The target is an acylphosphatase from Alphaproteobacteria, a small enzyme that hydrolyzes acyl phosphates, and the binder is a nanobody.

Target sequence: MQAVRVRIFGQVQGVGYRQWVEVTARANGLTGWVRNRADGSVEAIFQGTVVQVQQIVADCRRGPISARVSHVESEEVSFDPALAASFVRLSTV

Starting nanobody: QVQLVESGGGLVQAGGSLRLSCGASGTDFEQSVFGWYRQASGKQRELVASISIDGGTYYADSVKGRFTISRDNAKNTVYLQMNSLKPEDTAVYYCKAIDLGTPEPPTYWGQGTQVTVSS

The site comprises the target's C-terminal stretch from D80 onward, the helix residue R26, and the strand residues W33 and R35. Numbering is sequential along each chain, not by an antibody scheme. Nothing here is measured: all structures and effects are computed predictions. Each mutant is compared with the parent sequence, the best design so far, and all substitutions are in the binder.

## Mutant 1

With I51->F and D54->V in CDR2, predicted affinity falls sharply. The model cannot place this mutant reliably. D54 forms a salt bridge with target R26 and a hydrogen bond to target S86, neither possible for valine, though the bulkier F51 may also contribute. The parent sequence stays.

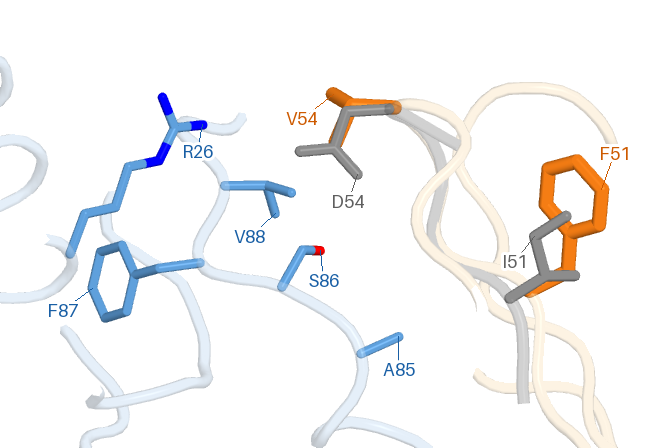
D54->V and I51->F near target R26, A85 and S86, with old side chains gray, new ones orange and target residues blue. Each close-up shows one of several predicted models, with close polar atoms joined by dashes; the discussion ignores those that don't recur across predictions.

## Mutant 2

S52->D and G56->R, both in CDR2, are predicted to diminish binding greatly. D52 gains a hydrogen bond to target S86, but binder D54 loses its own. R56 brings positive charge close to target R26, a likely source of repulsion. Neither substitution is kept.

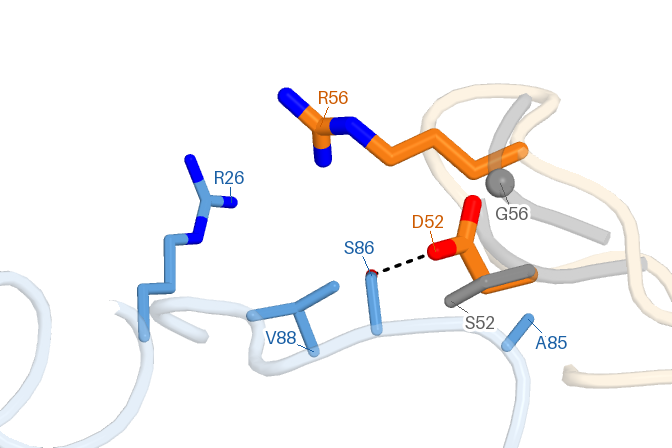
S52->D and G56->R with target R26, A85, S86 and V88.

## Mutant 3

Combining I53->Q in CDR2 with P105->N in CDR3 gives higher predicted affinity. Position 53 shifts from target V88 to L90, and N105 hydrogen-bonds to target R35, which proline only grazes. Binder Q31 gains a hydrogen bond to the target's S91 backbone, while binder E104 loses its salt bridge to target R5. Either substitution may be responsible, and both enter the parent sequence.

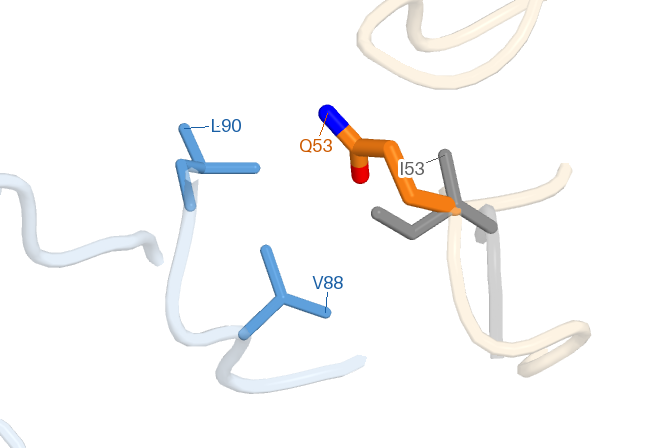
I53->Q beside target V88 and L90.

## Mutant 4

After L100->P and G101->E in CDR3, predicted affinity decreases steeply. No dependable complex emerges. In the parent sequence, L100 rests against target W33 and L90, and its backbone hydrogen-bonds to target R35. Proline could distort that backbone, and glutamate lacks glycine's flexibility. Both are discarded.

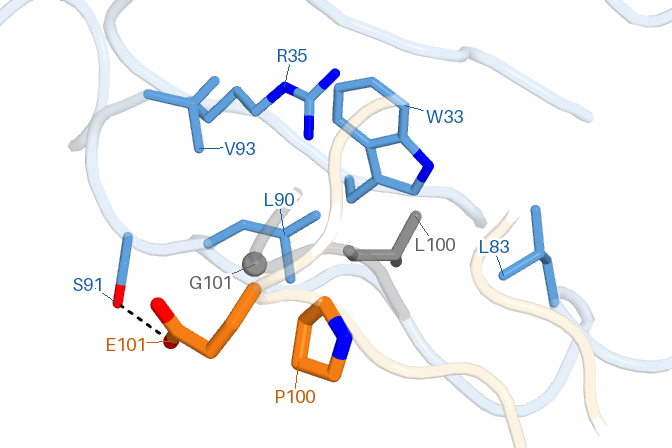
L100->P and G101->E near target W33, R35, L90 and V93.

## Mutant 5

The mutant with Q31->N in CDR1 and T57->Y in CDR2 is expected to be a much weaker binder. Its placement is uncertain. The shorter asparagine may not reach the target's S91 backbone, or tyrosine may fit poorly near target A85. The parent sequence is unchanged.

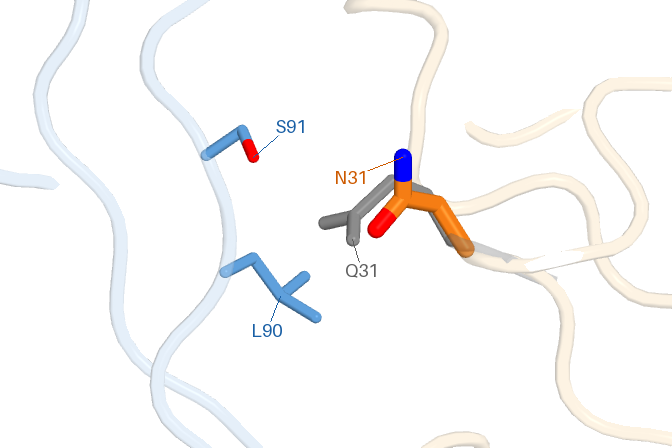
Q31->N with target L90 and S91.

## Mutant 6

V33->L in CDR1 and Y58->K in CDR2 leave predicted affinity far lower. Both keep their target neighbors, A82 and L83 for position 33 and A84 and A85 for position 58. However, hydrogen bonds vanish between binder Q31 and target S91, and between binder L100 and target R35, perhaps because the larger leucine displaces the binder. The pair is dropped.

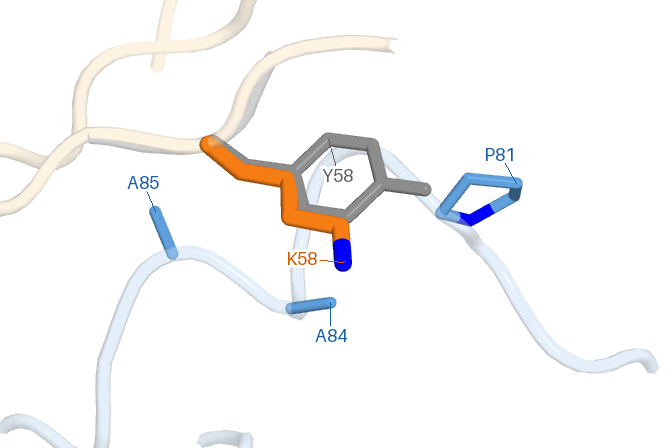
Y58->K against target P81, A84 and A85.

## Mutant 7

T57->S in CDR2 and L100->Y in CDR3 are predicted to boost binding. Position 57 remains marginal to the interface. Y100 keeps leucine's contacts and also reaches target L83, so its ring plausibly covers the hydrophobic patch more fully. Binder Q31 adds a hydrogen bond to target S91, although binder K96 loses its salt bridge to target D80. This becomes the parent sequence.

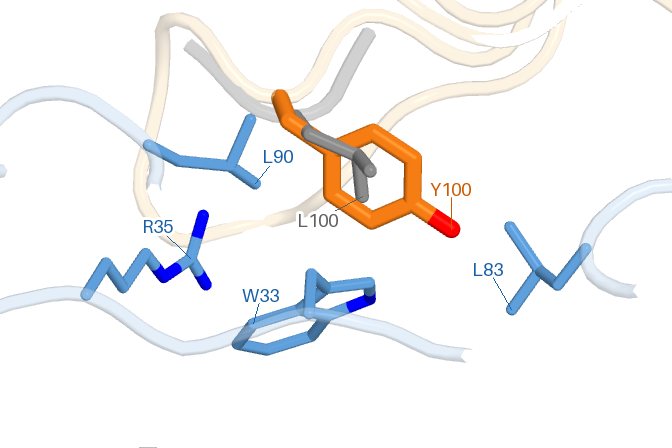
L100->Y among target W33, R35, L83 and L90.

## Mutant 8

With the reversions Q53->I and Y100->L, predicted affinity decreases. I53 moves from target L90 back to V88, and L100 loses target L83 and the backbone bond to R35. Binder Q31 also releases target S91. The salt bridge from binder K96 to target D80 returns but apparently does not compensate. Q53 and Y100 stay.

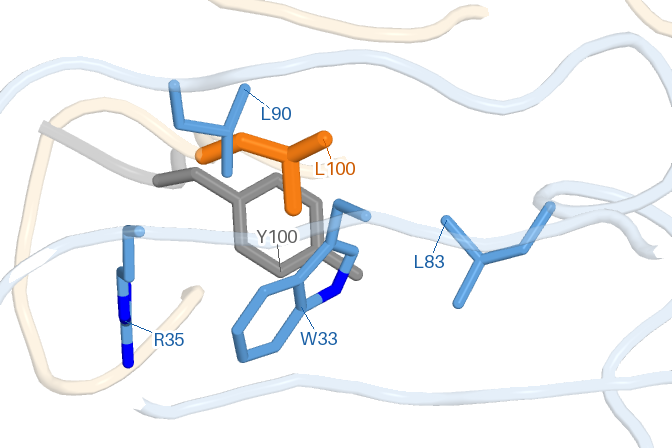
Y100->L with target W33, R35, L83 and L90.

## Mutant 9

S50->N and S57->G in CDR2 make predicted affinity fall substantially. S50 hydrogen-bonds to the target's A82 backbone, whereas N50 only leans on that residue. Position 57 still just brushes target A85. The lost bond or a looser loop could explain the result, and both serines are retained.

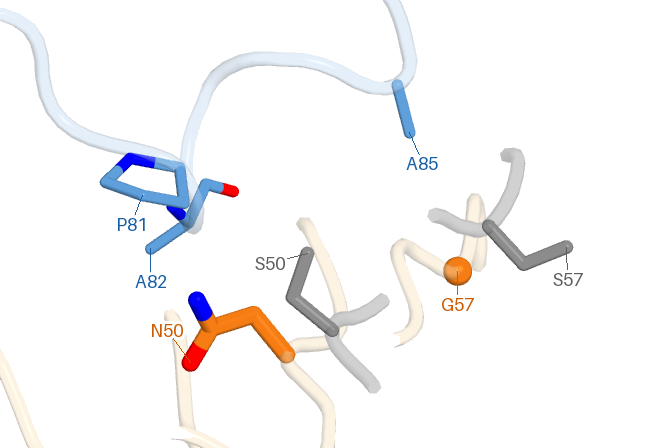
S50->N and S57->G near target P81, A82 and A85.

## Mutant 10

For Q31->Y and Q53->N, predicted affinity is much lower. Y31 touches target S91 without glutamine's hydrogen bonds, and the shorter N53 gives up close contact with target L90. Glutamine's reach and amide group seem to suit this end of the site. The parent sequence stands.

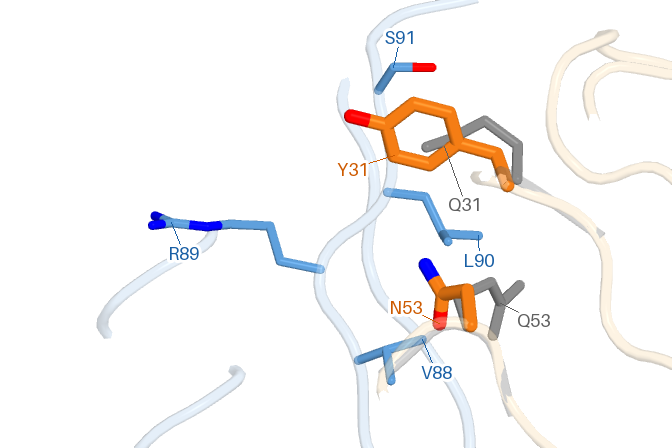
Q31->Y and Q53->N along target V88, R89, L90 and S91.

## Mutant 11

The pair S50->T and Y58->Q is expected to give a weaker binder. T50 preserves the hydrogen bond to the target's A82 backbone. Q58 stays against target A84 and A85 but loses tyrosine's contact with P81, a possible cause, though threonine's extra methyl may also matter. Neither is adopted.

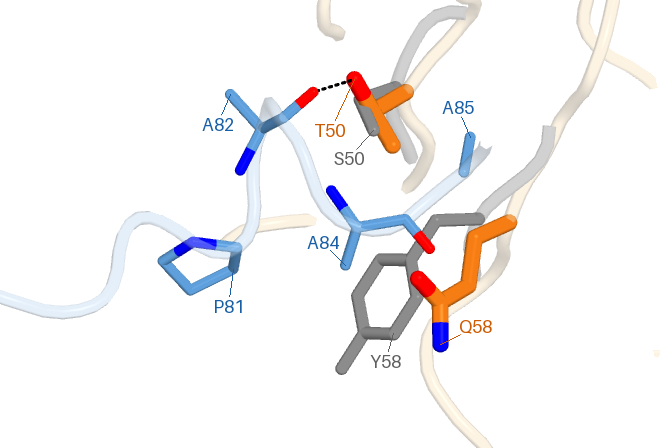
S50->T and Y58->Q beside target P81, A82, A84 and A85.

## Mutant 12

When Q53->I accompanies N105->D, predicted affinity falls. I53 touches both target V88 and L90. D105 forms salt bridges with target R5 and R35 but sits near the like-charged target E43. Meanwhile, the backbones of binder Y100, T102 and P103 lose their hydrogen bonds to R35, which may outweigh the new charge pairs. The parent sequence is kept.

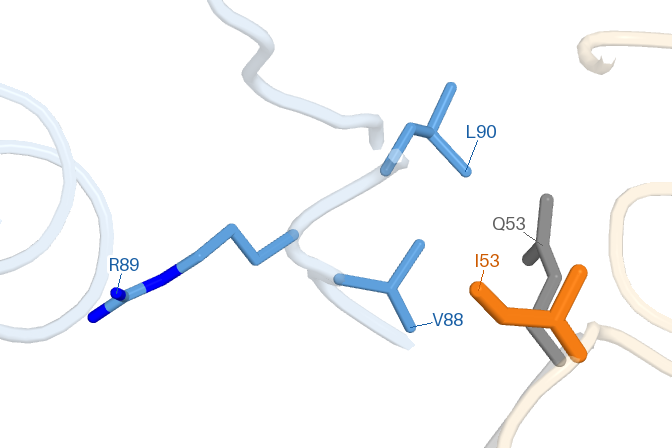
Q53->I with target V88, R89 and L90.

## Mutant 13

With Y58->N in CDR2 and T107->S in CDR3, predicted affinity rises. N58 remains against target A84 and A85 and replaces the ring's nonpolar contact with target P81 by a hydrogen bond to its backbone, which neither lysine nor glutamine makes. Position 107 has no lasting target contact, so N58 is the likelier cause. Both join the parent sequence.

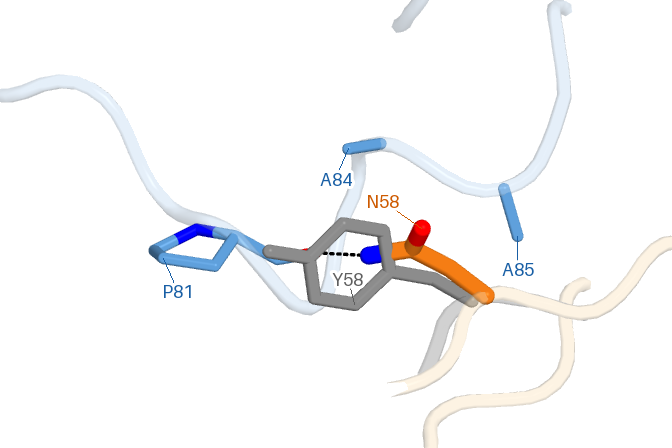
Y58->N next to target P81, A84 and A85.

## Mutant 14

S50->P together with Y100->E is predicted to diminish binding severely. The model finds no trustworthy arrangement. Proline removes the hydroxyl available to the target's A82 backbone, and glutamate would put charge against hydrophobic target W33, L83 and L90. Both are set aside.

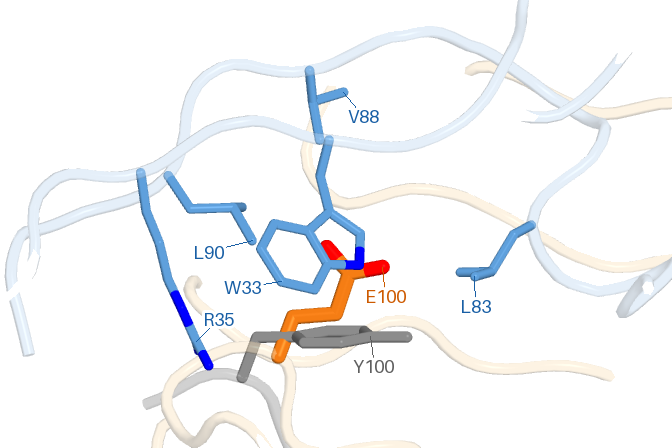
Y100->E, laid onto the parent sequence's pose, with target W33, R35, L83 and L90.

## Mutant 15

On introducing Q31->E and D54->F, predicted affinity decreases greatly. The binding mode is unresolved. Glutamate cannot donate a hydrogen bond to a backbone carbonyl at target S91, and phenylalanine cannot pair with target R26, so either could be costly. The parent sequence carries on.

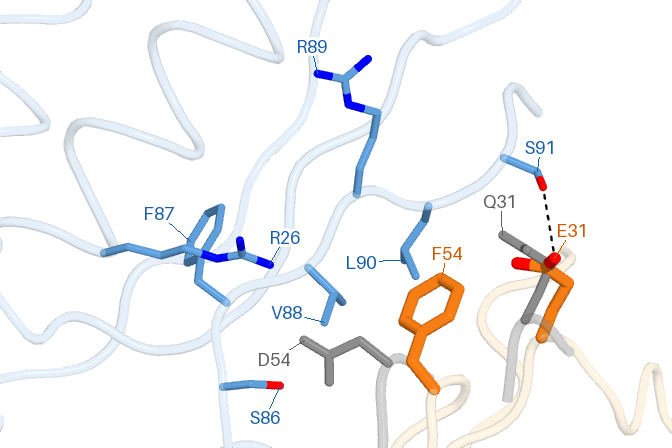
D54->F and Q31->E near target R26, S86, V88 and S91.

## Mutant 16

V33->L with G101->D is expected to make a far weaker binder. No reliable structure results, so contacts cannot explain it. Each substitution echoes an earlier loss, suggesting limited room near target A82 and L83, or a need for glycine in CDR3. Neither is carried forward.

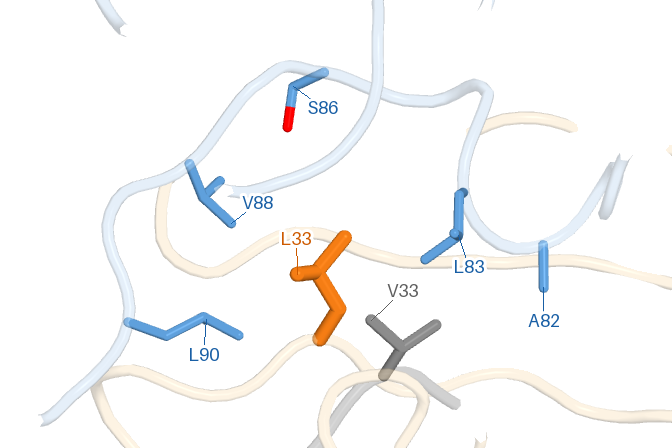
V33->L beside target A82 and L83.

## Mutant 17

D54->R and N105->S give markedly lower predicted affinity. S105 still hydrogen-bonds to target R35. R54 finds a salt bridge with target E22, but loses the bond to target S86 and faces target R26 with like charge. The charge reversal is the more probable cause, and the parent sequence remains.

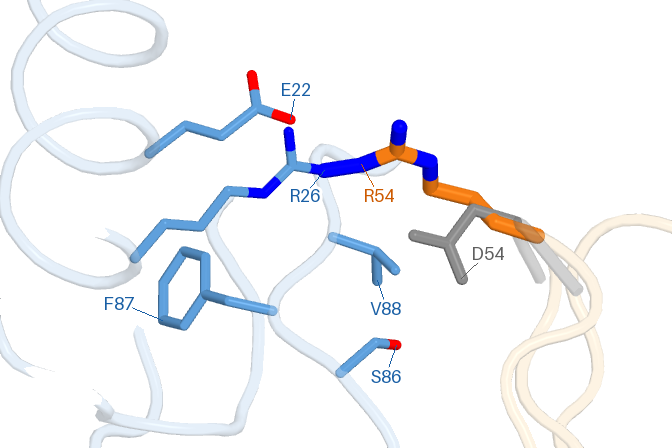
D54->R with target E22, R26, S86 and V88.

## What the target wants

The best design is mutant 13, carrying I53->Q, T57->S, Y58->N, L100->Y, P105->N and T107->S. Its predicted affinity is far higher than that of the starting nanobody, and its interface is modelled with confidence.

Final sequence: QVQLVESGGGLVQAGGSLRLSCGASGTDFEQSVFGWYRQASGKQRELVASISQDGGSNYADSVKGRFTISRDNAKNTVYLQMNSLKPEDTAVYYCKAIDYGTPENPSYWGQGTQVTVSS

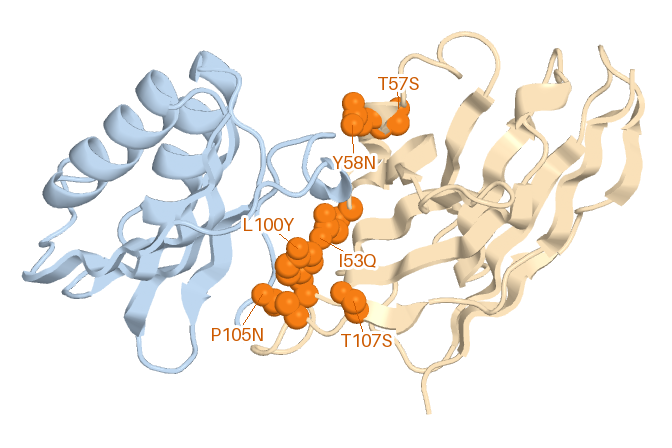
The final complex, with the target pale blue, the binder pale orange and side chains that differ from the start as orange spheres.

Because substitutions come in pairs, individual preferences are inferences. Along the target's C-terminal stretch, the predictions favor polar binder side chains of the right length: N58 for the P81 backbone, S50 for the A82 backbone, Q31 for S91, and Q53 lying against L90. They also favor a negative D54 facing target R26 and S86, a compact V33 against target A82 and L83, and an aromatic Y100 across target W33, L83 and L90. Target R35 is best met by the CDR3 backbone at 100, 102 and 103, with a neutral N105 alongside.

The predictions disfavor positive charge near target R26, extra bulk at binder position 33, proline at 50 or 100, and acidic residues at 100 or 101. New salt bridges appear to be a poor trade when they cost the hydrogen bonds already holding the loops to the target.